Side-chain changes in an antibody Fv directed at a ribbon-helix-helix protein

The site on this ribbon-helix-helix domain-containing protein posed a problem of mixed chemistry. Basic and acidic side chains lay close to small nonpolar ones across helix, strand and loop, and an antibody had to accommodate all three kinds together.

Target sequence: MPGLRKRSVNLAGHATSVALEPEFWVVLETMAKERRISLAALIAELDTKRGESLLASFCRLSALAFVQQKAGGSKKRKPEGV

Starting Fv: VH: QVQLQESGPGLVKPSETLSLTCTVSGFSVSDFEHHWVRQAPGKGLEWLGVILESGSTAYNTPFTSRLTISVDTSKNQFSLKLSSVTAADTAVYYCARAVPDKLDHWGQGTLVTVSS VL: EIVLTQSPDFQSVTPKEKVTITCRASQSVLNFLHWYQQKPDQSPKLLIKHAKTLASGIPSRFSGSGSGTDFTLTINSLEAEDAATYYCQQAYDYRTTFGQGTKLEIK

All structures and binding effects described here were computed, and would need confirmation by experiment. Binder residues are marked HC (heavy chain) or LC (light chain), and unmarked residues belong to the target. Numbering is sequential along each chain and follows no antibody scheme. Each mutant was made from, and compared with, the best design up to that point, called the parent.

HC E53->Q changed a CDR-H2 glutamate that formed salt bridges with R5 and R7 but lay near E29. With this change in place, the binder was predicted to bind better, and the mutant became the parent. The glutamine lay against R7 and hydrogen-bonded to it. Relief of repulsion from E29 probably outweighed the lost salt bridges.

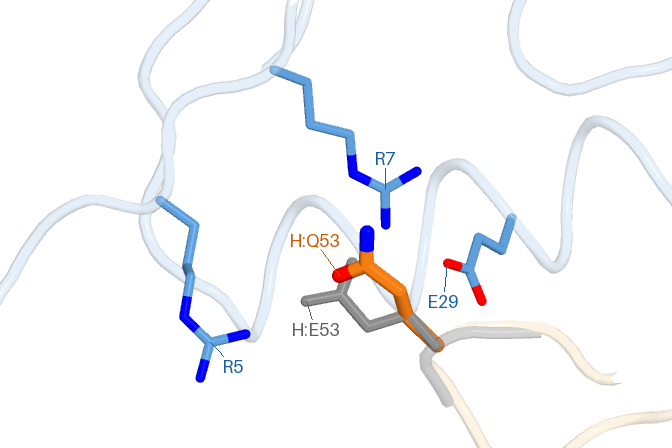
HC E53->Q beside R5, R7 and E29, with the old side chain in gray, the new one in orange and target residues in blue. Dashes in these pictures mark polar contacts in a single prediction; a bond that most other predictions lack is treated as absent in the text.

HC Q53->N/LC Y94->E shortened that glutamine and replaced a CDR-L3 tyrosine resting on R36 and I37. The pair did not appreciably alter predicted binding, and the parent was kept. The asparagine traded R7 for a backbone hydrogen bond with E29, while the glutamate formed salt bridges with K33 and R36. The changes may have offset each other, or both may have mattered little.

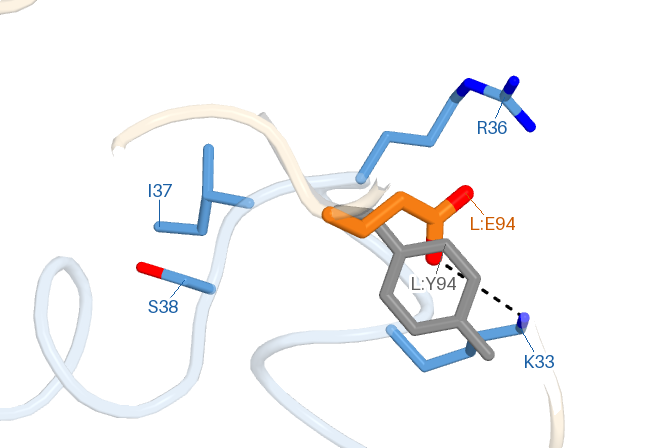
LC Y94->E with K33, R36, I37 and S38.

LC D93->W replaced a CDR-L3 aspartate that only grazed R36, I37 and S38. Carrying it, the binder was expected to attach far less firmly. No reliable bound arrangement emerged, so contacts could not explain the loss, though the indole may have been too bulky.

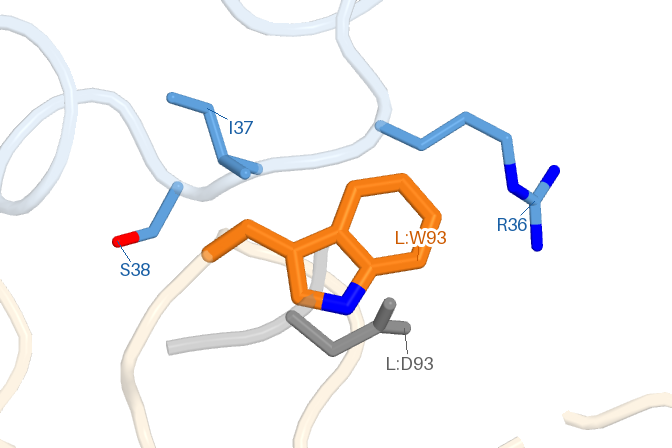
LC D93->W overlaid on the parent's pose, with R36, I37 and S38.

HC P100->D/LC F32->L changed a CDR-H3 proline that brushed S8 and A40, and a CDR-L1 phenylalanine covering A40, A41 and A44. The computed outcome was a gain, and both changes were carried forward. The aspartate formed a salt bridge with R7 and sat against A40, the leucine retained A40 and A41, and LC Y92 gained hydrogen bonds to S38 and E45. The new charge pair was a plausible contributor, but this mutant did not separate the two changes.

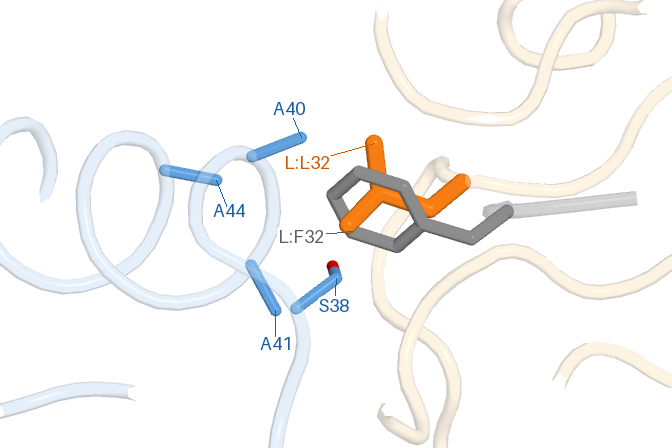
LC F32->L with S38, A40, A41 and A44.

LC Y92->H/LC D93->S altered the lightly engaged aspartate and its neighbouring tyrosine, which lay on I37 and A41 and hydrogen-bonded to S38 and E45. With both in place, the binder was predicted to bind worse. Histidine kept all of these contacts except E45, and serine remained peripheral. The smaller, more polar ring may have covered the nonpolar patch less well, although the serine could also have contributed.

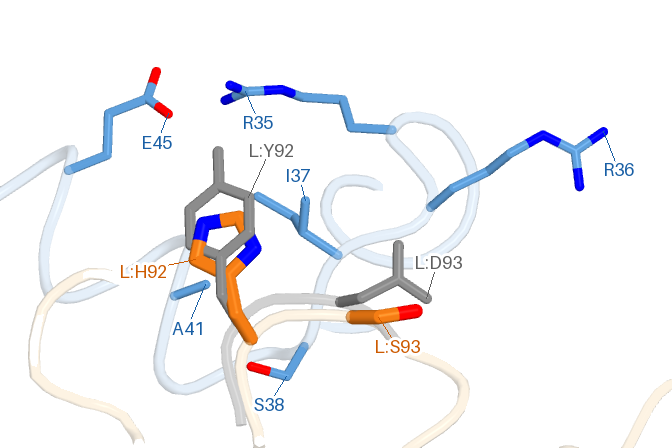
LC Y92->H/LC D93->S with R36, I37, S38, A41 and E45.

LC L32->R/LC Y92->D placed charges at two positions that together covered I37, A40 and A41. The pair sharply reduced predicted binding, and the complex could not be modelled with confidence. Burying charge against these nonpolar residues was a likely cost, though neither change was tested alone.

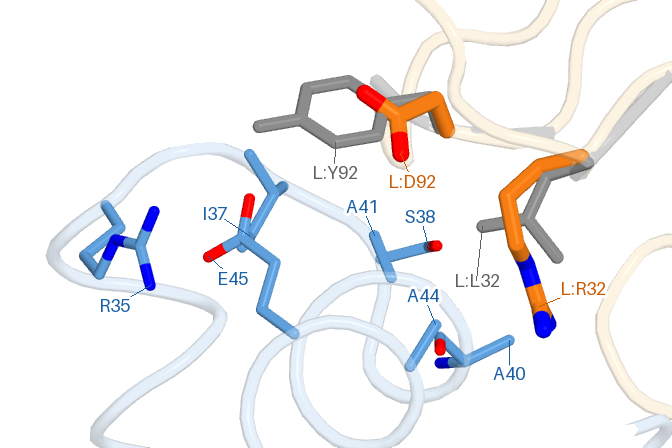
LC L32->R/LC Y92->D overlaid on the parent's pose, with I37, S38, A40, A41, A44 and E45.

HC D100->S/LC K52->R replaced the aspartate paired with R7 and a CDR-L2 lysine that had no lasting target contact. This mutant was expected to attach much less firmly. The serine hydrogen-bonded to the S8 backbone, and the arginine just reached A12. Loss of the salt bridge seemed the likelier cause, but the pair left this unresolved.

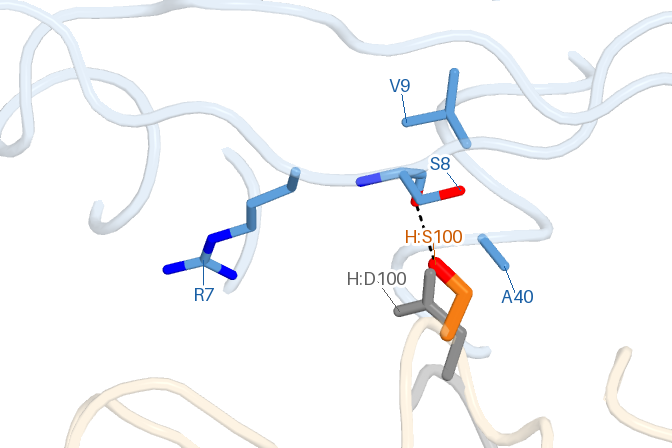
HC D100->S with R7, S8, V9 and A40.

LC Y94->F removed the hydroxyl from a tyrosine that hydrogen-bonded to R36 and rested on R36 and I37. The predicted outcome was essentially neutral, and the tyrosine was retained. Phenylalanine preserved the packing and the backbone-to-backbone bond with R36, suggesting that the hydroxyl added little.

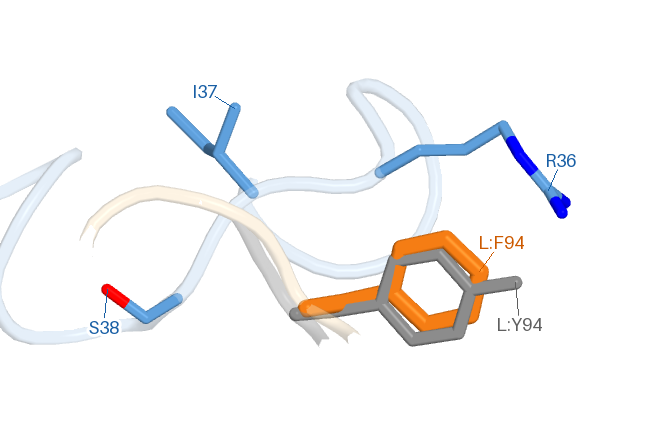
LC Y94->F with R36, I37 and S38.

HC D100->N/LC A91->S neutralized the partner of R7 and added a hydroxyl to a CDR-L3 alanine whose backbone bonded to S38. With these changes, the binder was predicted to bind far worse. No dependable pose was obtained. Loss of the charge was again a possible cause, as was disturbance of CDR-L3 by the serine.

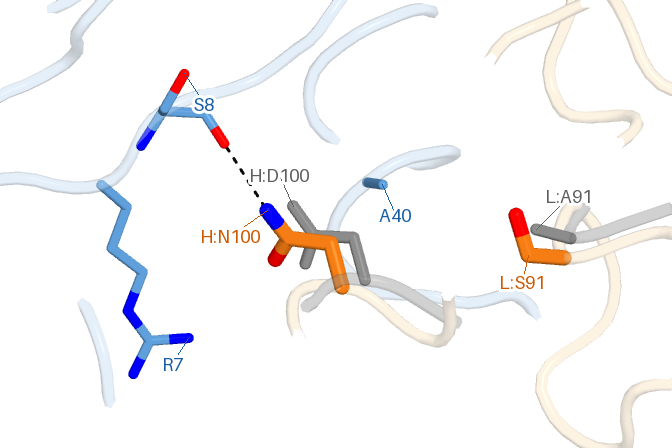
HC D100->N/LC A91->S, with R7, S8 and A40 drawn.

LC L30->I exchanged a CDR-L1 leucine lying against A44 for its isomer. The change left modelled binding about the same and was not adopted. Isoleucine only skimmed A44, the bond from LC Y92 to E45 disappeared, and HC T57 gained a backbone bond to K33. Neither weakened contact appeared decisive.

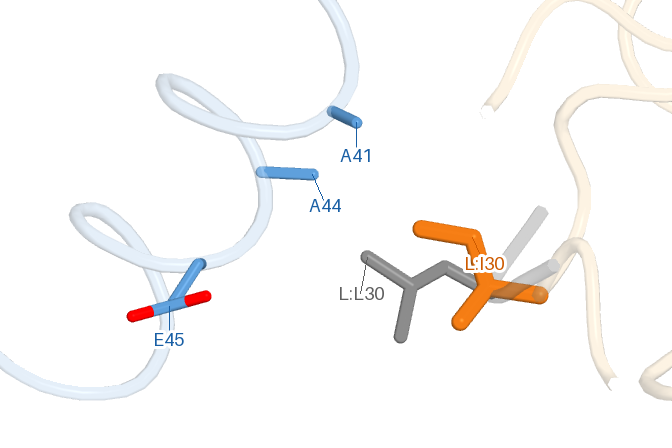
LC L30->I with A41, A44 and E45.

HC D100->A removed the carboxylate that paired with R7, with no accompanying change. Carrying it, the binder was expected to attach far less firmly. Alanine made only marginal contact with S8 and A40, and new contacts from HC Q53 to R5 and R7 did not compensate. This isolated the importance of the aspartate, most likely through its salt bridge.

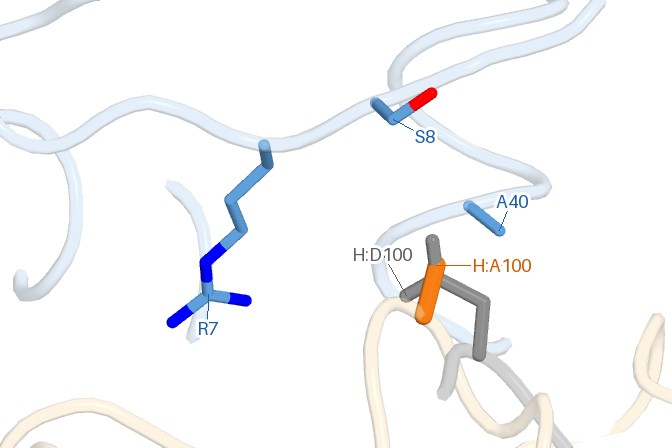
HC D100->A with R7, S8 and A40.

LC Y92->W enlarged the aromatic residue that covered I37 and A41 and bonded to S38 and E45. The computed outcome was about even with the parent, which was kept. Tryptophan lost the E45 bond but maintained the rest, and LC N31 gained a hydrogen bond to N10. A broad aromatic face appeared to matter more than the hydroxyl.

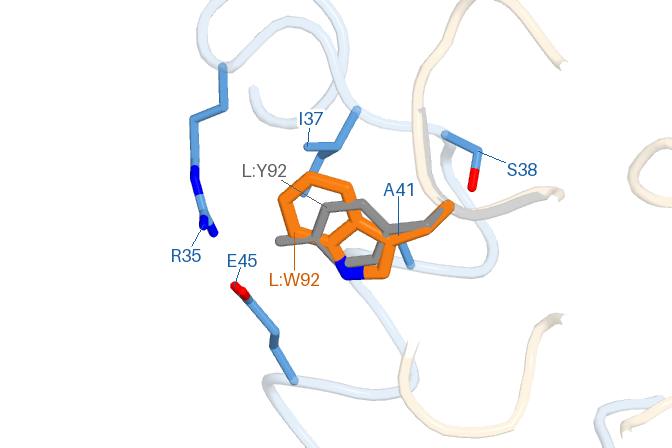
LC Y92->W with R35, I37, S38, A41 and E45.

HC D100->E lengthened the side chain contacting R7 and A40 while preserving its charge. With glutamate in place, the binder was predicted to bind worse. The salt bridge was absent, leaving only glancing contacts with R7, S8 and A40. Charge alone was apparently insufficient, and the extra methylene probably misplaced the carboxylate.

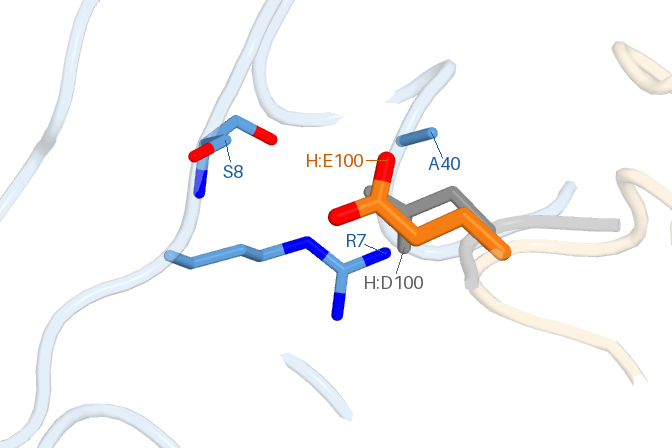
HC D100->E with R7, S8 and A40.

LC R95->P replaced a CDR-L3 arginine that lay near the similarly charged R36. The change strengthened predicted binding, and the mutant became the parent. Proline made no persistent target contact, but LC D93 settled against I37, LC Y94 shifted its packing from R36 to S38, and LC N31 bonded to N10. Removal of repulsion was the likely reason, perhaps aided by a stiffer loop.

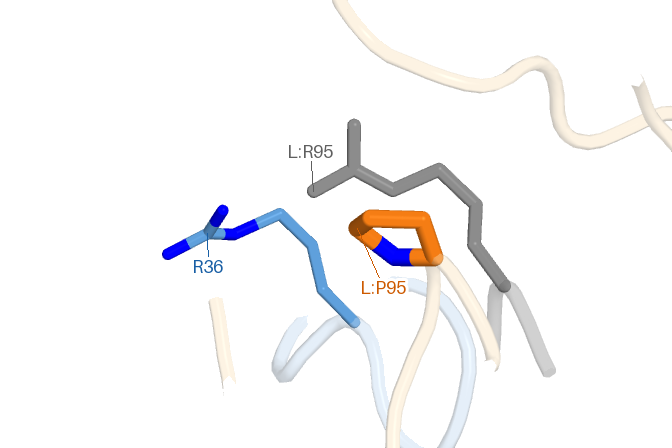
LC R95->P with R36.

LC Y92->V put a small branched side chain in place of the ring on I37 and A41. The resulting binder was expected to attach far less firmly, and it could not be placed reliably on the target. Valine probably could not span the patch that tyrosine and tryptophan covered.

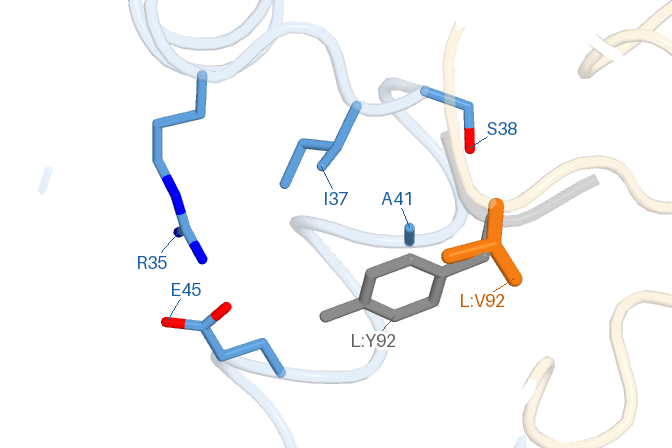
LC Y92->V with R35, I37, S38, A41 and E45.

LC L30->K/LC D93->Q changed residues that rested on A44 and I37, respectively. Relative to the parent, the predicted outcome was a large loss. The lysine left A44, the glutamine bonded to the R36 backbone, and the binder shifted. The HC gained contacts with R7 and E29, while LC Y94 lost its hold on R36 and I37 and LC Y92 its bond to E45. Unseating of CDR-L3 plausibly explained the loss, but either change could have caused it.

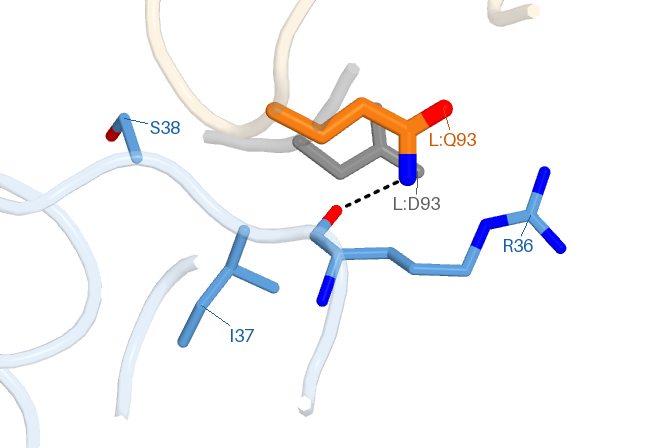
LC D93->Q with R36, I37 and S38.

The best design overall carried HC E53->Q/HC P100->D/LC F32->L/LC R95->P. It was predicted to bind far better than the starting Fv, and its interface was modelled with moderate confidence.

Final Fv: VH: QVQLQESGPGLVKPSETLSLTCTVSGFSVSDFEHHWVRQAPGKGLEWLGVILQSGSTAYNTPFTSRLTISVDTSKNQFSLKLSSVTAADTAVYYCARAVDDKLDHWGQGTLVTVSS VL: EIVLTQSPDFQSVTPKEKVTITCRASQSVLNLLHWYQQKPDQSPKLLIKHAKTLASGIPSRFSGSGSGTDFTLTINSLEAEDAATYYCQQAYDYPTTFGQGTKLEIK

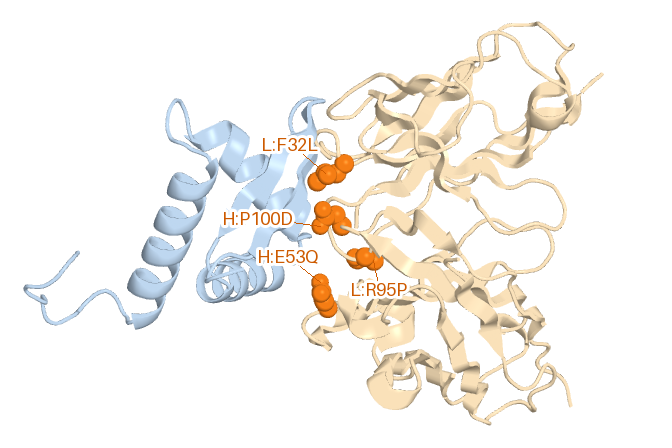
The final complex, with the target in pale blue, the binder in pale orange and side chains that differ from the start as orange spheres.

The predictions favored an interface built on a well-placed charge pair and a covered nonpolar patch. HC position 100 was best served by aspartate facing R7, with even glutamate falling short. LC position 92 called for a large aromatic, tyrosine or tryptophan, over I37 and A41. Nonpolar residues at LC positions 30 and 32 covered the helix alanines, while LC positions 91, 92 and 94 held S38 and R36 through backbone hydrogen bonds, with tyrosine or phenylalanine serving about equally at 94. HC S56 on K33, and LC N31 and LC H50 on N10, completed the interface but were not varied.

The predictions also favored avoiding like charges, with glutamine at HC position 53 in place of an acid near E29, and proline at LC position 95 in place of a base near R36. They disfavored tryptophan at LC position 93, valine at LC position 92 and, on the evidence of paired changes only, charged residues over the nonpolar patch.